# A helical minibinder on the β-sheet of a phage tail protein

An exposed β-sheet poses a mixed chemical problem: a binder must cover its nonpolar side chains while accommodating the polar and charged groups among them. Here the sheet belongs to a phage tail protein from Rodentibacter pneumotropicus, and the binder is a helical protein of 66 residues.

Target sequence, possibly a single domain: MIQTYFIEFNDIFGTNSGLGGYGQKQLTWATSFIGKPIVFGSITTSLEDYHDAGVNILTKSTNTTLYWYNYEHGHPNQGLSRLQFLAIGRWK

Starting binder: MSELERQFRQLLRFIRETGQYSNAPNAGRILLKIHYEEEGDDSKSDEELEREAKRRIRELGFEDLL

Here is the predicted structure of the unmutated complex.
């Protein structure tokens, strides 16, 4: 089974709230996997000079829930960003 | 169209849309490994699965991802 998620946001990275913040984020898969899926995560941004943006998927993620951090280590600026998740796992 | 073919197309469209071309053979291999596990077939090596993934990528018209 494959599930994909695109999450767009227009936040300043490093804020205390929102998807641009340093806080841990989570989502629940639309359909639960039997076991923990394999997940590919990435982020795109309209911030042309920021090459230090990334996504860290946490090992505590489960068959139902993805946990991650996203970050940007350049100058704080607001930009259109998209989180891009691909999960592959067993359904049955 | 088979469910495996549908899943391969979904995977490859995601990779093309996101520009993650270096991930296509590895993601394809993982998809096949899980597919065969669900079928109760553990007979294929990682090398065999990667060759099959690359073959399917070419056959589906996604050779640009290789």
């Amino acid at each position: 089974m494959i599930q994909t998620y695109f999450i767009e946001f227009n936040d300043i990275f490093g804020t205390n709230s929102g998807l641009g913040g340093y806080g841990q984020k989570q989502l629940t898969w639309a359909t639960s996997f039997i076991g923990k899926p394999i997940v590919f995560g990435s982020i795109t941004t309209s911030l042309e000079d920021y090459h230090d943006a990334g996504v860290n998927i946490l090992t505590k993620s489960t068959n139902t829930t993805l946990y991650w951090y996203n970050y940007e280590h350049g100058h704080p600026n607001q930009g259109l960003s998209r989180l891009q998740f691909l999960a592959i796992g067993r359904w049955k | 169209m088979s469910e495996l073919e549908r899943q391969f197309r979904q995977l490859l469209r995601f990779i093309r849309e996101t520009g993650q071309y270096s991930n296509a053979p590895n993601a394809g291999r993982i998809l096949l490994k899980i597919h065969y596990e669900e079928e109760g077939d553990d007979s294929k090596s990682d090398e065999e699965l990667e060759r099959e993934a690359k073959r399917r990528i070419r056959e589906l018209g996604f050779e640009d991802l290789l």

All structures and effects on binding are computed, and are presumably reasonable estimates rather than measurements.

Initially, binder helix 1 crosses target Ile2, Thr4, Phe6 and the strand from Arg82 to Leu86, while helix 2 runs from target Phe40 past Ile88 to Arg90. Each design mutates the template, meaning the best binder so far, and only an improvement replaces it.

## The central nonpolar patch

Leu31Val shortens a helix 2 side chain that rests on target Ile2 and Ile88. Its predicted effect on binding is unfavorable. No reliable placement of the binder emerges, perhaps because valine cannot fill the space that leucine occupies.

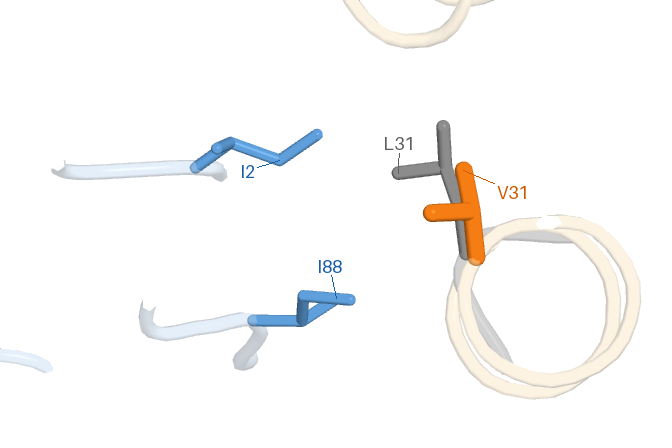
Leu31Val beside target Ile2 and Ile88, with the old side chain gray, the new one orange and target residues blue. Only one of the repeated predictions is pictured each time, with dashes for its possible hydrogen bonds; some don't hold up in repeat predictions, and the text doesn't count them.

Gln10Leu removes an amide from helix 1, where glutamine lies against target Ile2. The pairing with the target is modelled as less favorable. The bound arrangement becomes uncertain, suggesting that a nonpolar neighbor is not enough to make leucine suitable here.

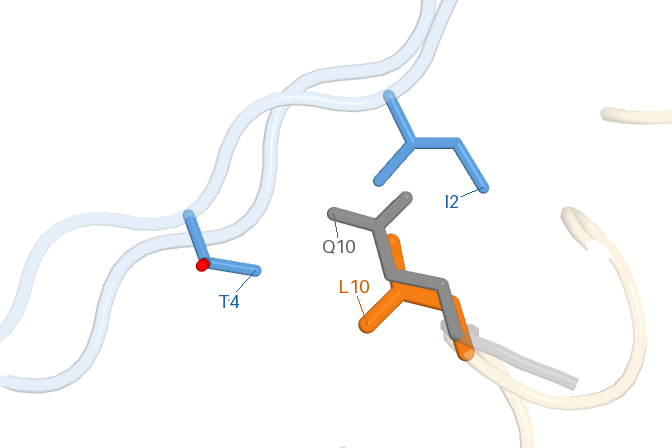
Gln10Leu with target Ile2 and Thr4.

Leu11Lys + Gln20Arg alters a helix 1 leucine touching target Leu86 and a loop glutamine hydrogen-bonded to target Ser42. Against the template, the pair is predicted to lose heavily on binding. No convincing complex forms. Burying lysine's charge is a plausible cause, although the arginine may contribute.

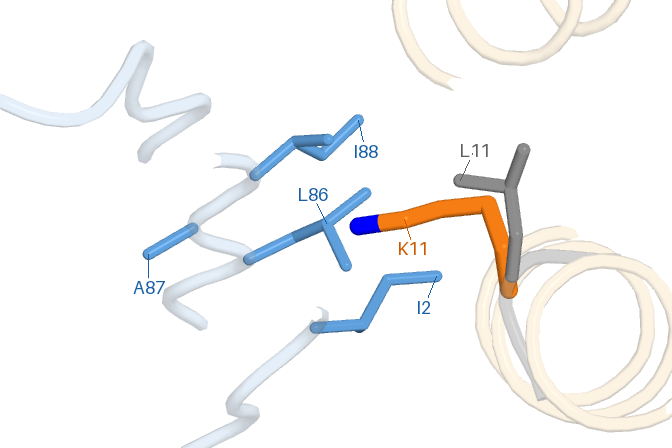
Leu11Lys, overlaid on the template's pose, with target Ile2, Leu86 and Ile88.

## Helix 2 and the target's C-terminus

Ile34Val + Lys54Arg trims a helix 2 residue lying on target Ile88, Gly89 and Arg90, and changes a helix 3 residue with no persistent target contact. The predicted effect is strongly favorable, and both mutations enter the template. Val34 keeps the same partners, and Arg54 stays outside the interface. Binder Gln10 gains a hydrogen bond to target Thr4, while binder Leu31 leaves target Ile2. The smaller valine may let the helix settle better, but neither mutation is tested alone.

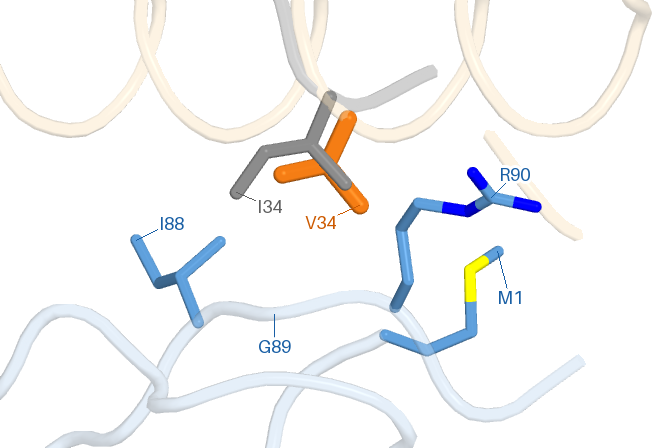
Ile34Val with target Ile88, Gly89 and Arg90.

Glu37Ala + Glu38Asp shortens two helix 2 acids: Glu37 grazes target Arg90, while Glu38 leans on it and hydrogen-bonds to the backbone of target Trp91. Essentially no effect on binding is predicted, so the template stands. Ala37 contacts target Arg90 and makes a backbone hydrogen bond to it. Asp38 forms a salt bridge with that arginine and bonds to the backbones of target Trp91 and Lys92. These polar contacts may only repay the cost of displacing water.

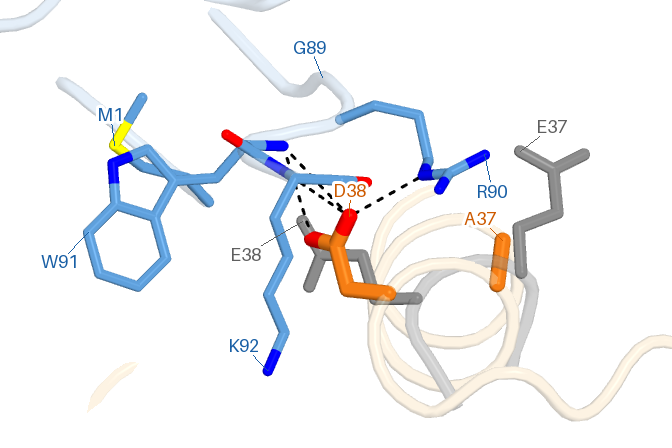
Glu37Ala + Glu38Asp with target Arg90, Trp91 and Lys92.

Ile30Tyr + Glu38Gln enlarges a helix 2 residue seated among target Ile38, Phe40 and Ile88, and neutralizes the acid beside target Arg90 and Trp91. This design is expected to bind far less well than the template. Its position on the target is unresolved. Tyrosine may crowd the nonpolar cluster, though the lost charge could also matter.

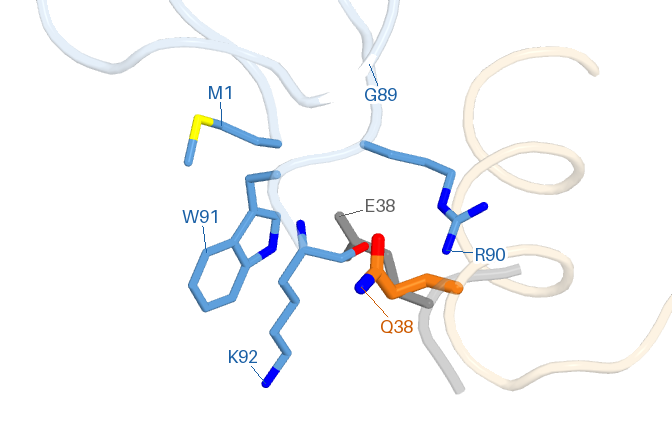
Glu38Gln with target Arg90, Trp91 and Lys92.

## Helix 1 and the polar margins

Gln10Ile replaces the helix 1 glutamine that now both touches target Ile2 and bonds to Thr4. The computed verdict is unfavorable. Isoleucine only brushes those residues, and binder Glu17 and Thr18 lose target Phe6. Together with the leucine result, this suggests that the position benefits from a flexible, polar side chain.

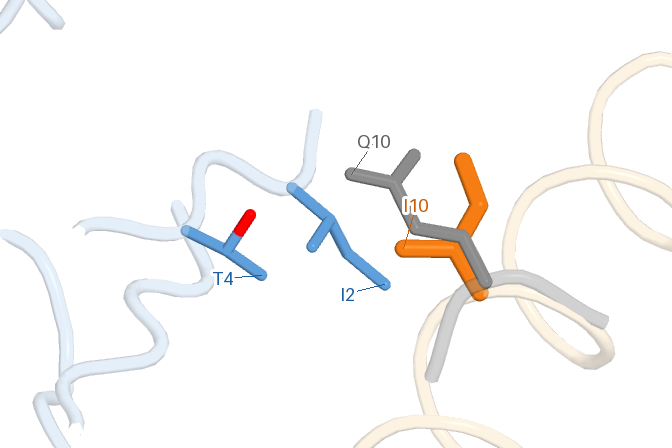
Gln10Ile with target Ile2 and Thr4.

Thr18Ala reduces a side chain at the end of helix 1 that meets target Phe6 and Gln84. The interaction is modelled as more favorable, and alanine is carried forward. It retains both contacts and adds a backbone hydrogen bond to target Gln84, while binder Glu17 gains one to target Arg82. Removing the branched side chain probably lets the helix backbone approach these partners.

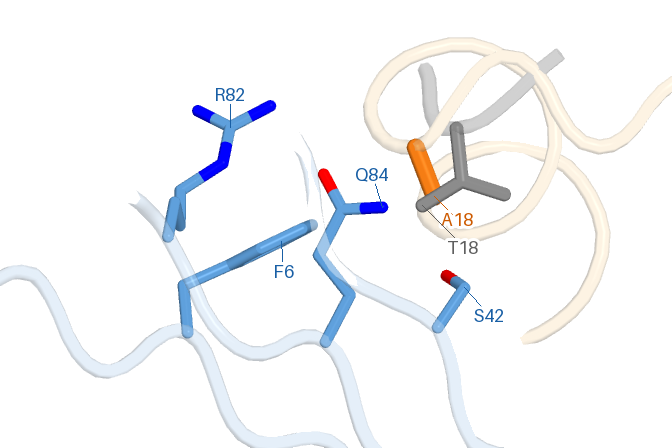
Thr18Ala with target Phe6, Arg82 and Gln84.

Glu37Trp places an indole on helix 2 where glutamate only skims target Arg90. Against the template, it is predicted to lose on binding. Tryptophan does lie against the arginine, so the contacts alone do not explain the loss.

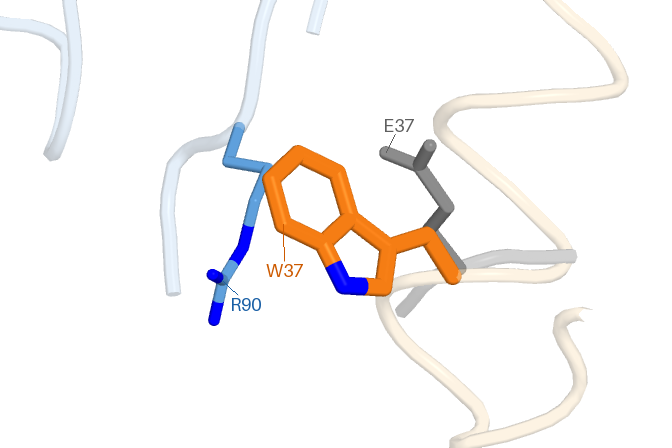
Glu37Trp with target Arg90.

Gln20Ala truncates the loop glutamine, which in this template scarcely reaches target Ser42. The predicted effect is neutral, and glutamine stays. Alanine has no lasting target contact, and binder Ala27 loses target Phe40. The loop side chain apparently contributes little.

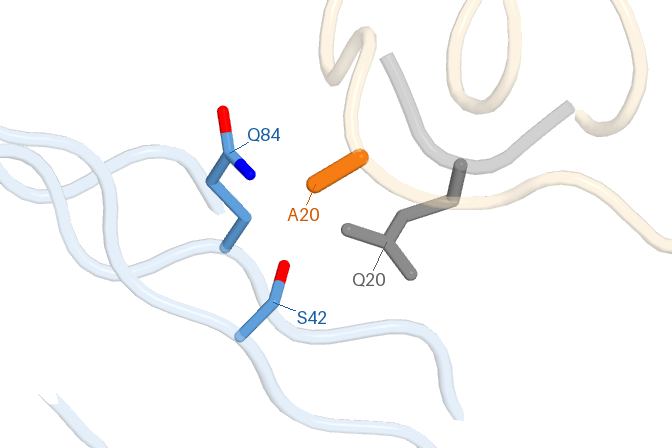
Gln20Ala with target Ser42 and Gln84.

## The binding face of helix 2

Leu31Ile moves the branch point of a side chain resting on target Ile88. The pairing is computed to be strongly unfavorable, and the binder has no dependable placement. Since valine also loses here, leucine's shape or its greater helix propensity seems to matter beyond hydrophobicity.

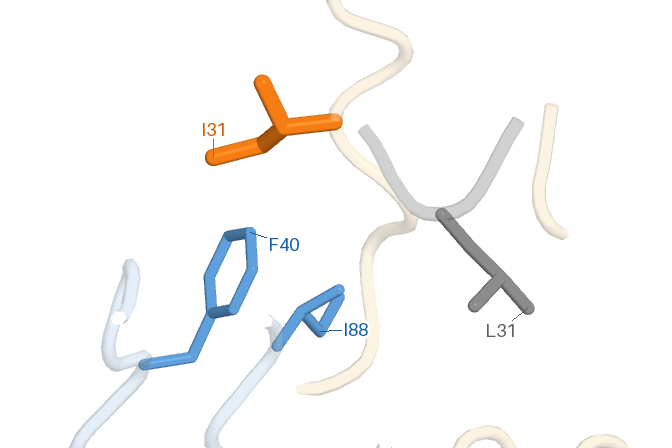
Leu31Ile, overlaid on the template's pose, with target Phe40 and Ile88.

Glu38Phe substitutes a ring for the acid that contacts target Arg90 and the Trp91 backbone. It is expected to bind less well than the template. Phenylalanine gives up both interactions and touches target Lys92 instead, possibly because a rigid, flat ring fits this segment poorly.

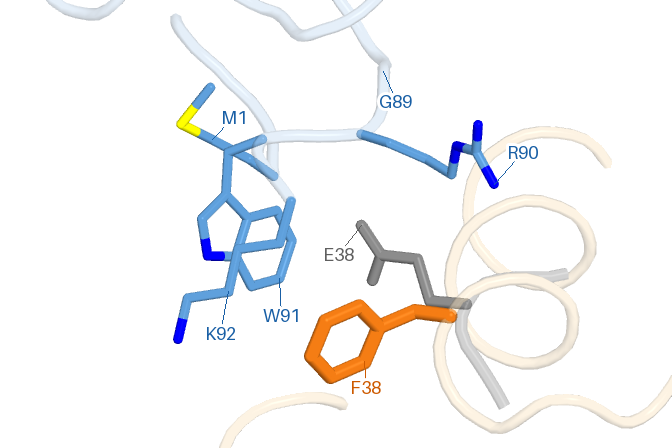
Glu38Phe with target Arg90, Trp91 and Lys92.

Ala27Lys introduces a long, charged side chain where a methyl group meets target Phe40. The prediction is strongly unfavorable. No well-defined complex results, presumably because there is little room between helix and sheet.

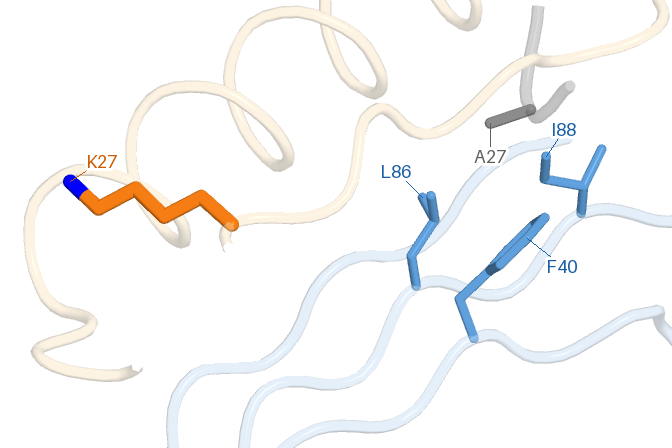
Ala27Lys, overlaid on the template's pose, with target Phe40, Leu86 and Ile88.

Val34Trp greatly enlarges the residue covering target Gly89 and Arg90. Binding to the target is modelled as far less favorable. The binder cannot be placed with confidence, consistent with the indole obstructing a close approach to the target backbone.

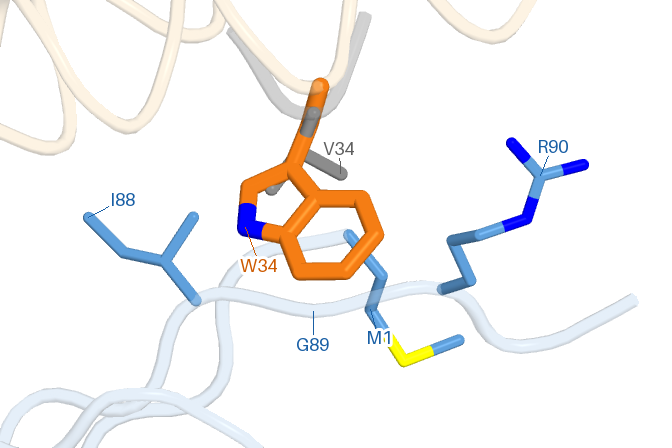
Val34Trp with target Ile88, Gly89 and Arg90.

## The target's termini and the sheet face

Gln7Pro puts proline into helix 1, where glutamine lies on target Ile2. Against the template, it is predicted to lose by a wide margin. Proline hardly reaches that isoleucine and, lacking a backbone amide hydrogen, probably disturbs the helix.

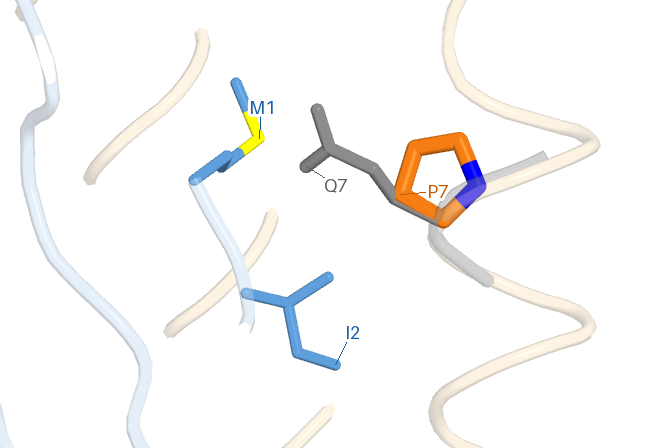
Gln7Pro with target Met1 and Ile2.

Glu38Ile exchanges the helix 2 acid, still engaging target Arg90 and the Trp91 backbone, for a branched hydrocarbon. The computed verdict is favorable, and the mutation joins the template. Isoleucine nestles against target Arg90, Trp91 and Lys92. Binder Leu31 regains target Ile2, while binder Leu11 loses target Leu86. Given the phenylalanine result, the benefit probably reflects a compact aliphatic shape.

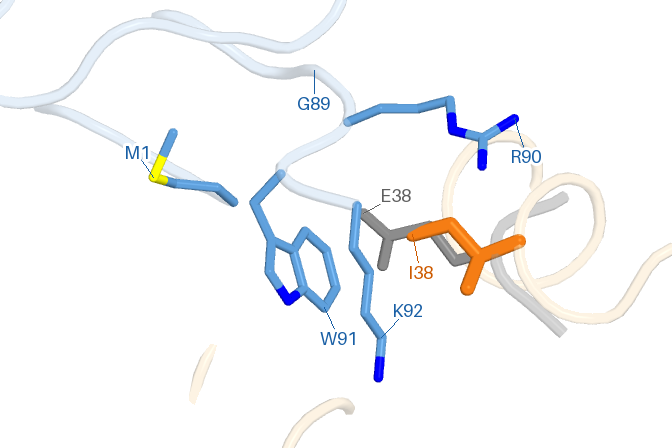
Glu38Ile with target Arg90, Trp91 and Lys92.

Ala18Thr restores threonine at the end of helix 1, where alanine touches target Phe6 and Gln84 and makes a backbone hydrogen bond to the latter. The interaction is predicted to be less favorable. The packing persists, but that bond disappears, as does the backbone bond from binder Glu17 to target Arg82. New bonds from binder Gln7 and Gln10 to the target's N-terminal backbone apparently fail to compensate, supporting the inference that this helix end needs a close approach.

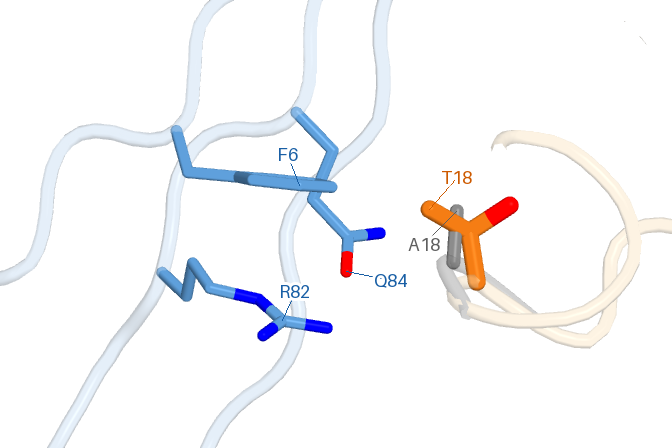
Ala18Thr with target Phe6, Arg82 and Gln84.

Gln7Asp shortens and charges a helix 1 residue that now spans target Ile2 and Trp91. It is expected to lose to the template on binding. Aspartate reaches only target Ile2, which binder Leu31 releases, although binder Gln10 and Leu11 recover target Thr4 and Leu86, respectively. Shorter reach and weaker helix propensity may both contribute.

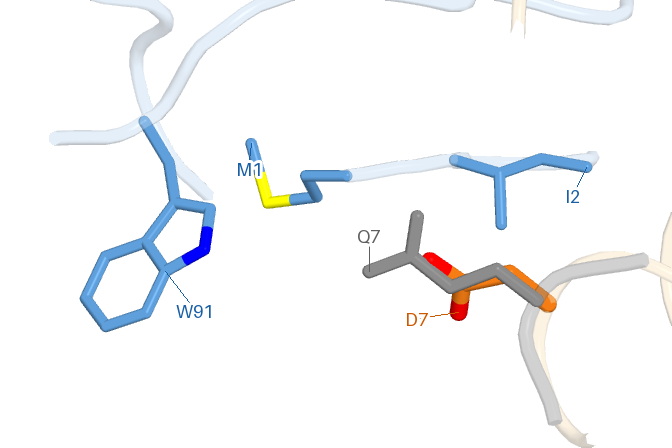
Gln7Asp with target Met1, Ile2 and Trp91.

Ala27Leu adds nonpolar bulk where helix 2 meets target Phe40. Its predicted effect is strongly unfavorable. Leucine touches target Phe40 and Leu86, but binder Ala18, Gln20 and Asn23 separate from target Phe6, Ser42 and Phe40, respectively. Leucine seems to act as a wedge, and the similar loss with lysine points to size as the shared problem.

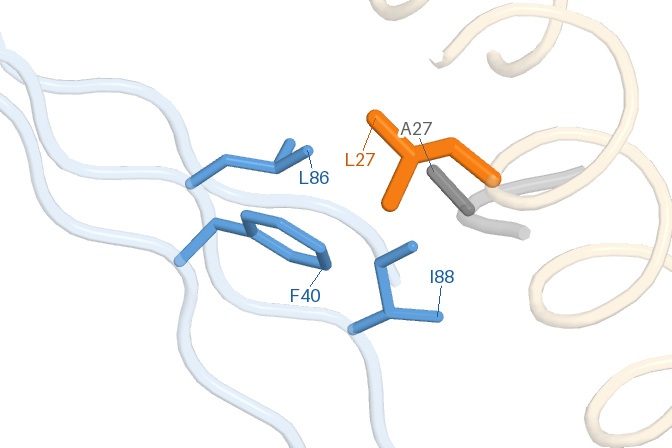
Ala27Leu with target Phe40, Leu86 and Ile88.

## The interface as a whole

The best design carries Thr18Ala + Ile34Val + Glu38Ile + Lys54Arg. Its interface is modelled with confidence, and it is predicted to bind far better than the starting binder.

Final binder: MSELERQFRQLLRFIREAGQYSNAPNAGRILLKVHYEIEGDDSKSDEELEREARRRIRELGFEDLL

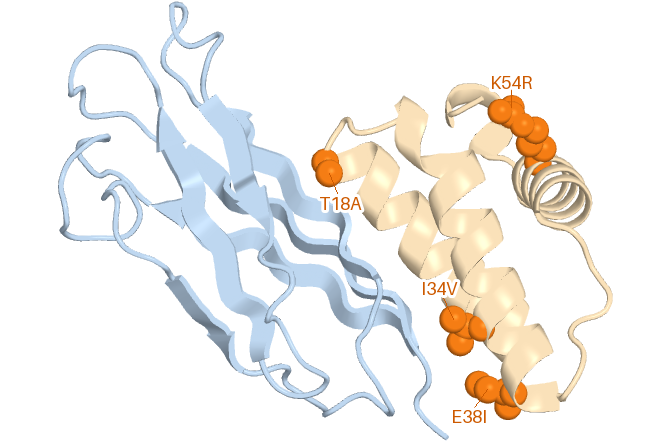
The final complex, with the target pale blue, the binder pale orange and side chains that differ from the start as orange spheres.

The predictions favor two helices lying close against the sheet. Binder Phe14, never varied, covers target Thr4, Phe6 and Gln84 through Leu86, while binder Leu11, Ile30 and Leu31 supply aliphatic contacts around target Ile2, Phe40 and Ile88. Small residues are preferred where the binder appears to approach most closely: alanine at 18 and 27, and probably valine at 34. At the margins, the models favor glutamine at binder positions 7 and 10, and isoleucine at 38 against the target's C-terminus.

The same predictions argue against bulk at binder positions 27 and 34, β-branching at 18 and 31, aliphatic replacements at 10, proline or aspartate at 7, and large rings at 37 and 38. Charge at 11 and an aromatic residue at 30 are also suspect, although each appears only alongside a second mutation.